# A nanobody against the ATP synthase delta/epsilon subunit, one mutant at a time

A proline in a short loop between two strands was the landmark of this site. It sat beside a mostly aliphatic stretch of sheet, with a histidine and several charged residues nearby. The target was an ATP synthase F1 complex delta/epsilon subunit N-terminal domain-containing protein from Clostridia, possibly just one domain of it, and the binder was a 114-residue nanobody.

Target sequence: MKSFALKILTPERTAFDGIVECLTVTDVNGLVTVLSGHAPMVSVLAPGPLMLLADGKKHIGQTSAGLLHVTREETAVIVDSFEWDAEPKE

Starting nanobody: QVQLQESGGGLVQAGGSLRLSCAASGSISSIRIAGWYRQAPGKQREFVAISLGARAEYAGSVKGRFTISRDNAKNTVYLQMNSLEPEDTAVYYCNVVVRGTLYWGQGTQVTVSA

Structure prediction before any mutation:
């Protein structure tokens, strides 16, 4: 599966900086999924879940409102706060 | 409620400079995230610059030429634009995130002539 660069940024830190296969975030109109080759866009995010797929593994977290930037070079999630969900038990 | 007003746009020759301002008014706490975006005719709105905390990020096409800054005492966000090119022609919009809510300005026209 093709991959792309992703950053998750808050005012305090870079919460994620890596290569992912898939990103799903909550925008104001529902869930938006970004894959490699997605056309450039700017989207407004609402508070809600974020999921990314990295190296075949799913990671889930929660964002505040913010912005999604998709460019040809990278994708950036820019939010006021972000936290990873606790890892579930098997 | 927060209201944003952009100013400083106009007509400038290629190679010139402009400084855009975005004044925030209303019920303002500290601005944590502020940004500038632009939209040229027939194109989608694109990212230009964003200020978050103590750092800034820029679109590749403007890096080295544009600088975002903030004056939190005045609740104002700036975009210093140097070495302007005709391709920079667009309506420029500011936004801010205040306490988890995102606000947009109405936009200011920047036109760069050859």
């Amino acid at each position: 599966m093709k991959s792309f660069a992703l950053k998750i940024l808050t005012p305090e830190r870079t919460a994620f900086d890596g290569i992912v296969e898939c990103l799903t975030v909550t925008d104001v109109n529902g869930l938006v999924t970004v894959l490699s080759g997605h056309a450039p866009m700017v989207s407004v995010l609402a508070p809600g879940p974020l999921m990314l797929l990295a190296d075949g593994k799913k990671h889930i977290g929660q964002t505040s409102a913010g912005l999604l930037h998709v460019t040809r070079e990278e994708t950036a999630v820019i939010v006021d706060s972000f936290e990873w969900d606790a890892e579930p038990k098997e | 409620q927060v209201q944003l007003q952009e100013s400083g746009g106009g007509l400038v020759q290629a190679g010139g400079s402009l400084r855009l301002s975005c004044a925030a008014s209303g019920s303002i706490s500290s601005i944590r995230i502020a940004g500038w975006y632009r939209q040229a005719p027939g194109k989608q709105r694109e990212f230009v610059a964003i200020s978050l905390g103590a750092r800034a990020e820029y679109a590749g096409s403007v890096k080295g030429r544009f600088t975002i800054s903030r004056d939190n005492a005045k609740n104002t966000v700036y975009l210093q634009m140097n070495s302007l090119e005709p391709e920079d022609t667009a309506v420029y919009y500011c936004n801010v995130v205040v306490r988890g809510t995102l606000y947009w300005g109405q936009g200011t026209q920047v036109t760069v002539s050859a």

Numbering runs sequentially along each chain and follows no antibody scheme. Every structure and outcome here was computed, and none was confirmed by experiment.

In the starting model, the nanobody's R32, I33 and L52 all touched that proline, the target's P11. R32 also formed salt bridges with the target's E12 and D80. From the framework, Y37 and F47 met the target's H69, and from CDR2, R55 hydrogen-bonded to its T14. Each mutant was built on and compared with the best design so far, called the baseline.

## 1. L102F

L102, in the nanobody's CDR3, rested against the target's L67. The model suggested that L102F left affinity about where it was. The phenylalanine kept L67 and also reached the target's V44, but the wider hydrophobic contact brought no evident benefit. The starting design remained the baseline.

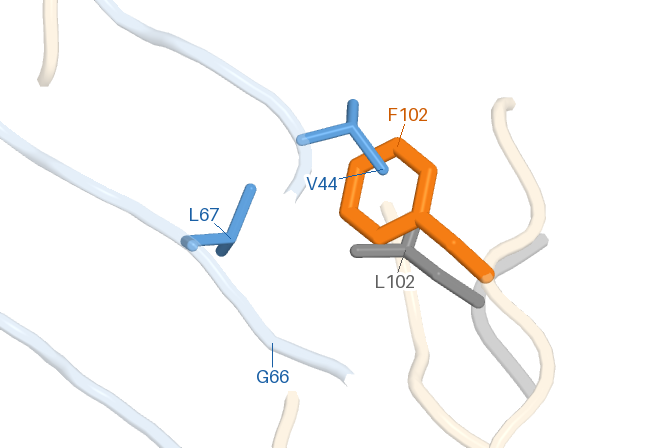
L102F beside target V44, G66 and L67, with the old side chain in gray, the new one in orange and the target's residues in blue. Only one of the repeated predictions is pictured each time, with dashes for its possible hydrogen bonds; the text follows the consensus of the predictions, so the two can differ.

## 2. L102I

The same leucine, lying on the target's L67, was replaced with its isomer. Set against the baseline, L102I was predicted to bind better. Isoleucine touched the target's V44, G66 and L67, while elsewhere the binder's E57 came close to the like-charged target E74. Since phenylalanine had also reached V44, the gain probably owed more to the fit of a β-branched side chain than to that contact alone. L102I was carried forward.

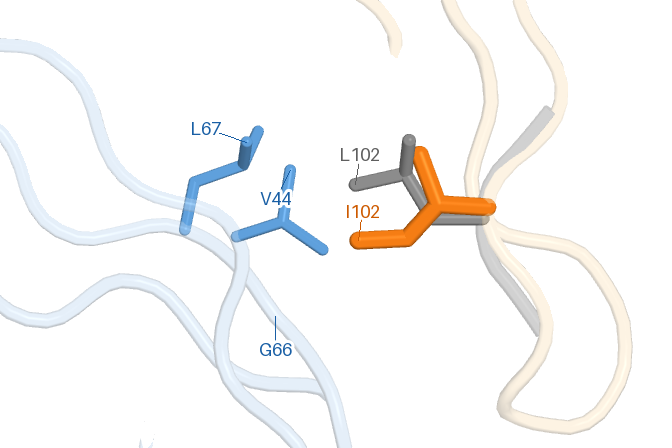
L102I with target V44, G66 and L67.

## 3. I28V+V97L

I28 in CDR1 had no stable contact with the target, and V97 in CDR3 only grazed its D80. For binding, I28V+V97L was predicted to be strongly favorable. V28 stayed out of contact, whereas L97 settled against the target's A65 and D80, and I102 let go of target G66. The longer reach of leucine was the likeliest explanation, although neither substitution was tested alone. Both joined L102I in the new baseline.

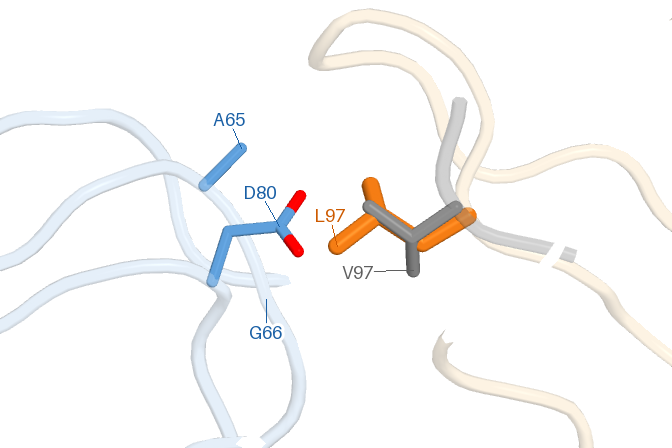
V97L with target A65, G66 and D80.

## 4. A54G+I102L

A54 in CDR2 brushed the target's P11, and I102 lay on its V44 and L67. The model put affinity lower after A54G+I102L. G54 made no lasting contact, and the restored leucine touched the same residues as isoleucine, so the contacts explained little. Either a looser CDR2 or a poorer fit at position 102 could have been responsible. The baseline stood.

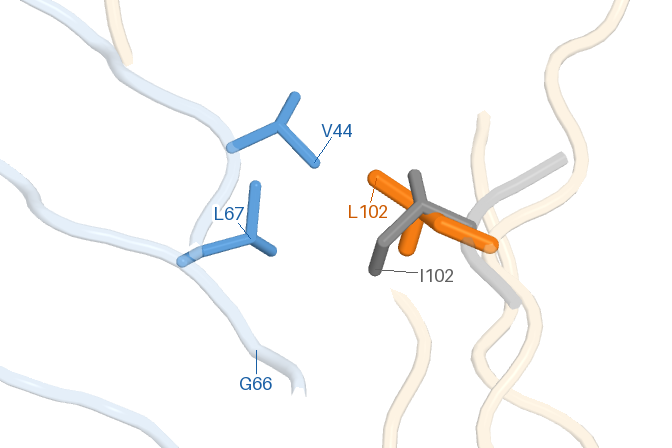
I102L with target V44, G66 and L67.

## 5. L97F+G100D

Both substitutions fell in CDR3, where L97 sat against the target's A65 and D80 and G100 just reached A65. Compared with the baseline, the mutant's computed binding was inferior. F97 shifted onto the target's G66 and L67, and D100 only skimmed S64 and A65. The binder's I33, I50 and I102 lost their contacts with V79, H69 and V44, respectively. The ring may have crowded its neighbors, though the new charge could also have contributed.

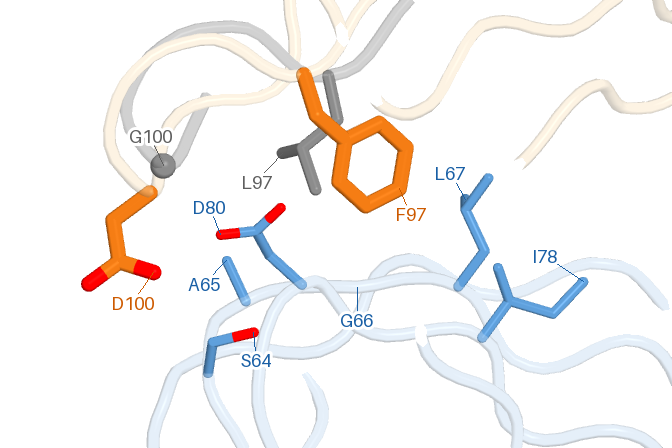
L97F+G100D with target S64, A65, G66, L67, I78 and D80.

## 6. I50M

I50 in CDR2 spanned the target's H69 and I78. The predicted effect of I50M on binding was unfavorable. Methionine held on to H69 but lost I78, and a new contact between the binder's L52 and the target's P11 did not compensate. A flexible, unbranched chain probably filled this space less snugly than isoleucine.

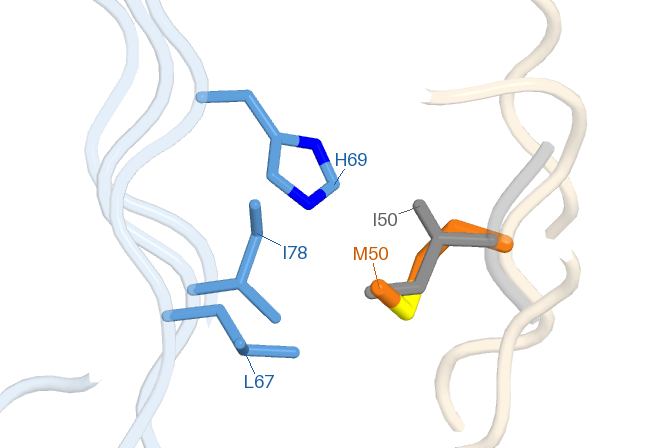
I50M with target L67, H69 and I78.

## 7. G53M+L97M

G53 in CDR2 made glancing contact with the target's P11, while L97 leaned on its A65 and D80. The model indicated that G53M+L97M lowered affinity. M53 lay against P11 and made a backbone-to-backbone hydrogen bond with it. M97 kept D80 but exchanged A65 for G66. Meanwhile, the binder's R55 lost its hydrogen bonds to the backbone of target T10 and R13 and approached the positively charged K7. Those changes plausibly outweighed the gain at P11, but the cost could not be assigned to one methionine.

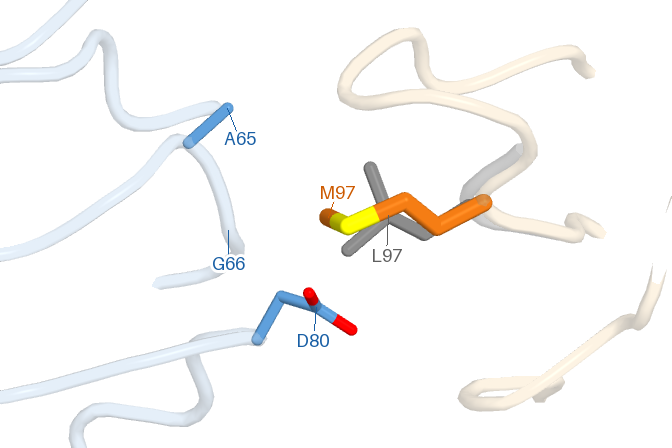
L97M with target A65, G66 and D80.

## 8. I33Y

I33 in CDR1 nestled among the target's P11, I78, V79 and D80. Next to the baseline, I33Y was predicted to bind far more weakly. Of those partners, tyrosine kept only I78, and it picked up L67. The binder's I50 also lost target H69, and L97 lost A65. A long, flat ring with a polar tip apparently could not sit where the compact aliphatic side chain had.

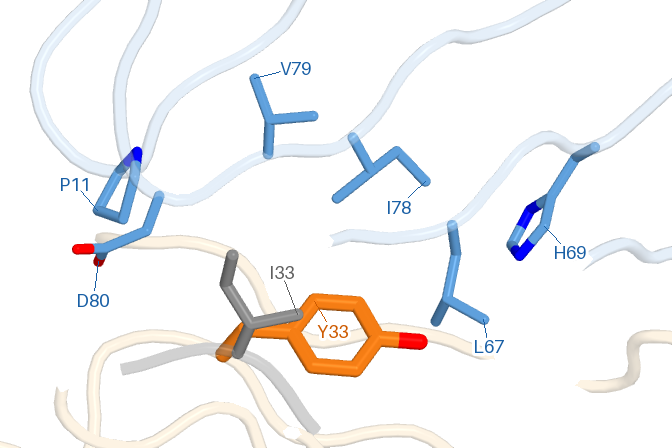
I33Y with target P11, L67, H69, I78, V79 and D80.

## 9. I33W+L52M

This mutant replaced I33, with its hold on the target's P11 and I78 through D80, along with L52 in CDR2, which lay on the target's L9 and T10. In the model, the pair was unfavorable for binding. W33 touched G66, L67, I78 and V79 but gave up P11 and D80. M52 added P11 and I78, while the binder's I50 lost both H69 and I78. The larger residues seemed to have gained contacts at a neighbor's expense, though their separate effects were unresolved.

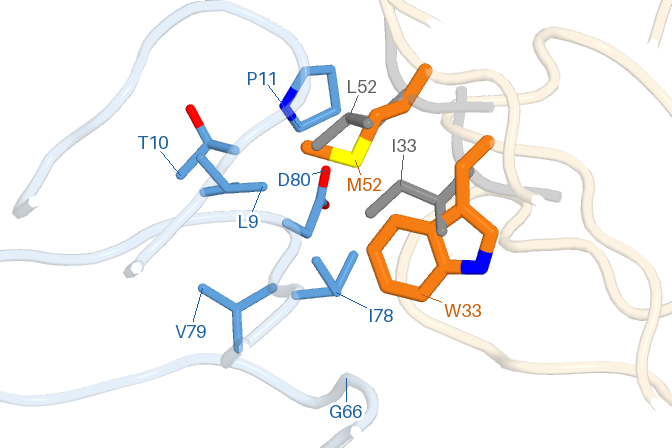
I33W+L52M with target L9, T10, P11, G66, I78, V79 and D80.

## 10. I50L+L52Y

Within CDR2, I50 contacted the target's H69 and I78, and L52 its L9 and T10. The model suggested that I50L+L52Y left affinity much lower than before. L50 kept both partners, and Y52 traded T10 for I78. The binder's R55 no longer packed against target R13 or hydrogen-bonded to the backbone there and at T10. Losing those bonds may have mattered, as may placing a hydroxyl near hydrophobic residues or changing the branching at position 50.

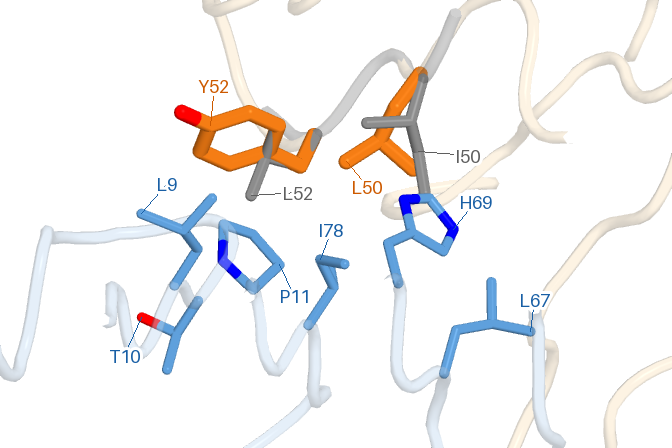
I50L+L52Y with target L9, T10, P11, L67, H69 and I78.

## 11. L52F

Here L52, on the target's L9 and T10, was changed alone. The predicted binding of L52F was indistinguishable from the baseline's. The ring covered the target's L9, P11 and I78, and the binder's R55 kept its hydrogen bonds. An aromatic ring was thus tolerated, which pointed to the tyrosine hydroxyl, I50L or their combination as the trouble in the previous mutant. Leucine was retained.

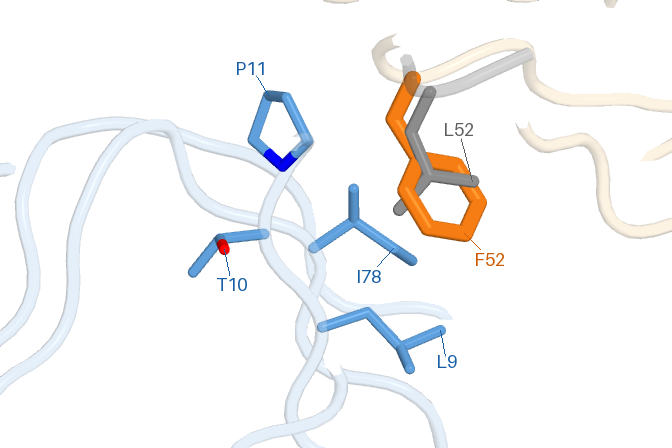
L52F with target L9, T10, P11 and I78.

## 12. G53N

The binder's G53 had only a faint contact with the target's P11. G53N had no appreciable effect on computed binding. Asparagine packed against P11, and the neighboring L52 gained the target's P11 and I78. There was evidently room for a modest side chain, but the contacts did not reveal why the extra packing earned nothing. Glycine stayed.

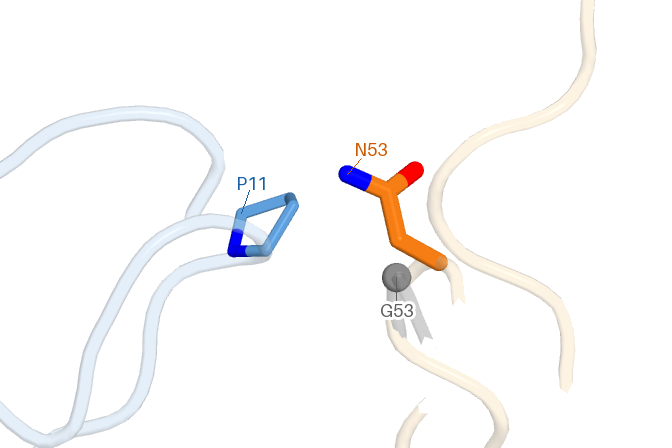
G53N with target P11.

## 13. A54P+I102L

The binder's A54 grazed the target's P11, and I102 rested on its V44 and L67. According to the model, A54P+I102L reduced affinity sharply. Both new residues made the same contacts as the old ones, so the contacts offered no explanation. Because I102L had cost less when paired with A54G, the proline probably added a penalty, perhaps by constraining the CDR2 backbone.

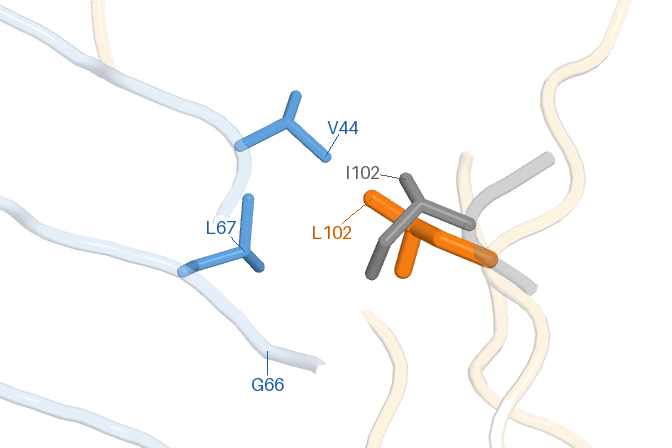
I102L with target V44, G66 and L67.

## 14. A54G+L97I

A54, at the edge of the target's P11, was substituted together with L97, which touched the target's A65 and D80. Against the baseline, this mutant's predicted binding was far inferior. G54 fell out of steady contact, I97 reached only target G66, and the binder's I50 lost H69. Branching nearer the backbone may have kept residue 97 from leucine's partners, although the glycine could have shared the blame.

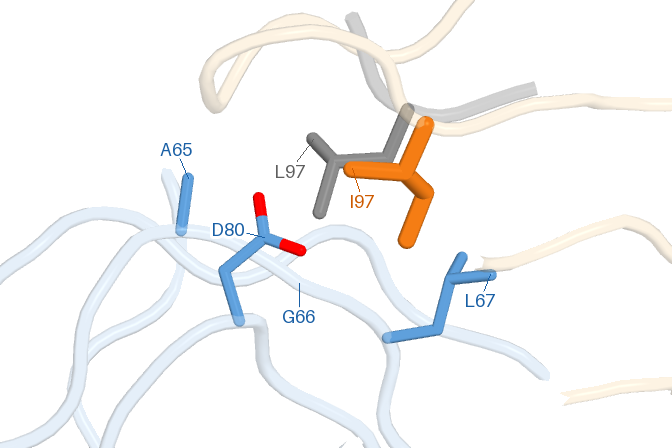
L97I with target A65, G66, L67 and D80.

## 15. L52Q

L52Q put a polar amide where the binder's leucine had met the target's L9 and T10. The prediction for binding was strongly unfavorable. Glutamine touched L9, T10 and P11 and even hydrogen-bonded to the backbone of target L9 and V79. However, the binder's R55 lost its bonds to the T10 and R13 backbone, and I102 lost target V44. The new hydrogen bonds probably failed to repay those losses and the cost of stripping water from the amide.

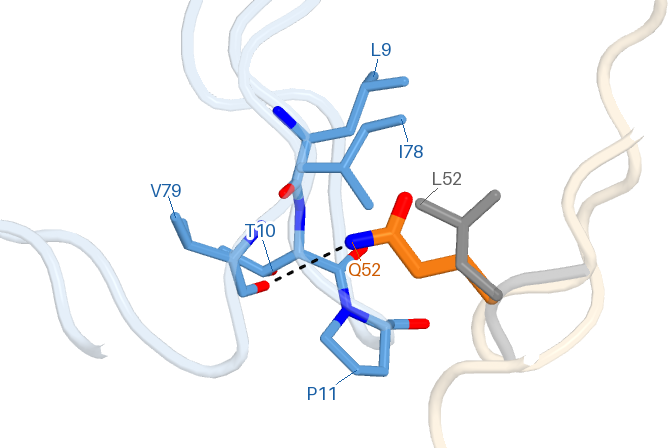
L52Q with target L9, T10, P11, I78 and V79.

## 16. I50L+I102F

Two binder isoleucines were replaced: I50, on the target's H69 and I78, and I102, on its V44 and L67. The model placed affinity far below the baseline's. L50 lost H69, F102 swapped V44 for G66, and the binder's L97 came away from target A65. Phenylalanine had already done less well than isoleucine at 102, and both mutants carrying I50L fared badly, so each substitution may have contributed.

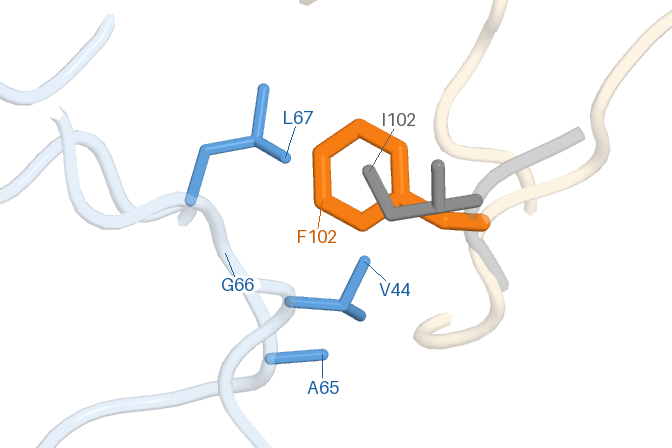
I102F with target V44, A65, G66 and L67.

## 17. G53W

The binder's G53, in slight contact with the target's P11, was given the largest side chain. Relative to the baseline, G53W was predicted to bind much more poorly. The model could not place the nanobody on the target with confidence, so no new contacts could be trusted. The indole may simply have been too bulky beside the proline, but that remained a guess.

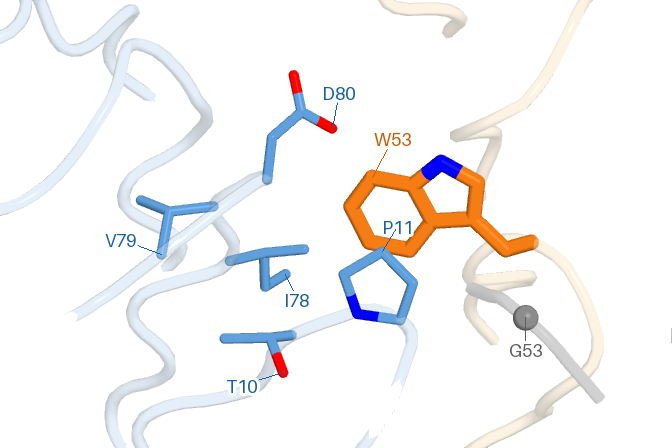
G53W with target T10, P11, I78, V79 and D80.

## 18. V28T+A54V

V28 in CDR1 made no consistent contact with the target, and A54 in CDR2 only skimmed its P11. V28T+A54V was computed to be neutral for binding. Neither new residue engaged the target steadily, as might be expected of modest changes at the periphery. The baseline was unchanged.

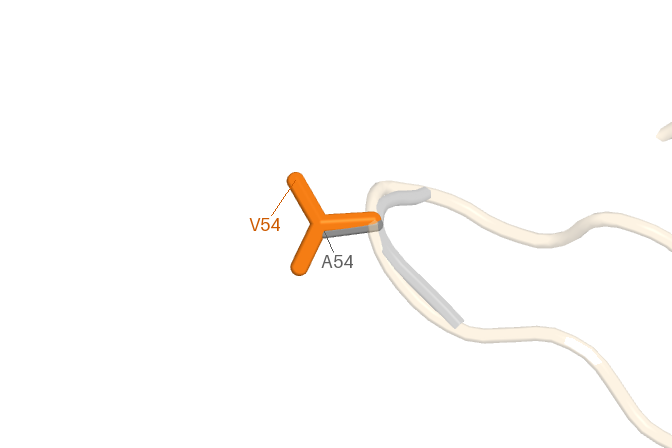
A54V, with no target residue near enough to be drawn.

## 19. I33V

I33V trimmed one carbon from the CDR1 side chain that touched the target's P11, I78, V79 and D80. The model suggested that this left affinity lower than before. Valine retained only P11. It had the same branching and hydrophobic character as isoleucine, so the loss most likely came from its shorter reach. The substitution was not kept.

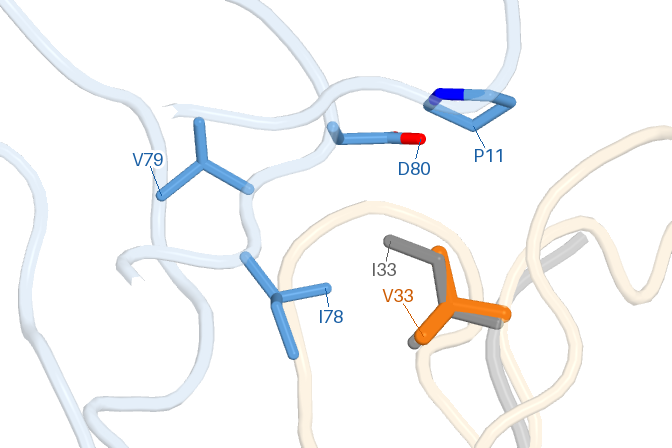
I33V with target P11, I78, V79 and D80.

## The final design and what the target wants

The best design was the third mutant, which carried I28V+V97L+L102I relative to the start. It was predicted to bind far better than the starting nanobody, and its interface was modelled with confidence.

Final nanobody: QVQLQESGGGLVQAGGSLRLSCAASGSVSSIRIAGWYRQAPGKQREFVAISLGARAEYAGSVKGRFTISRDNAKNTVYLQMNSLEPEDTAVYYCNVLVRGTIYWGQGTQVTVSA

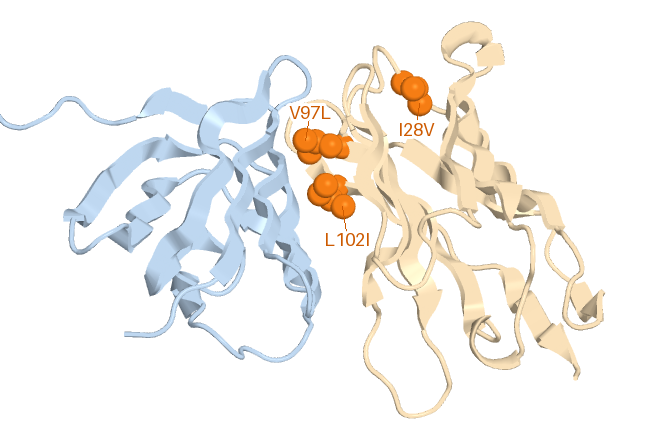
The whole final complex, with the target in pale blue, the binder in pale orange and the side chains that differ from the start as orange spheres.

The predictions favored a core of branched aliphatic side chains, each of a particular length and shape. Binder position 33 called for isoleucine, linking the target's P11 to I78, V79 and D80. Isoleucine also did best at 50, across target H69 and I78, and at 102, on target V44 and L67. At 97, leucine was the only residue tried that reached both target A65 and D80, although every substitution there came with a second one. Position 52 accepted leucine or phenylalanine against the target's L9.

Around that core, the favored design kept R32 in salt bridges with target E12 and D80, and E57 in one with target K7. Y37 and F47 lay on target H69, and R55 hydrogen-bonded to target T14 and the backbone of T10 and R13. These binder residues were never substituted, but every mutant that lost a backbone hydrogen bond from R55 was predicted to bind more weakly.

Binder positions 28, 53 and 54 tolerated some modest changes. The predictions argued against aromatic or shorter residues at 33, methionine at 50, glutamine at 52 and tryptophan at 53 and, less directly, against leucine at 50 and glycine or proline at 54. Extra contacts alone were a poor guide: the predictions favored side chains that filled the available space while leaving their neighbors' main contacts in place.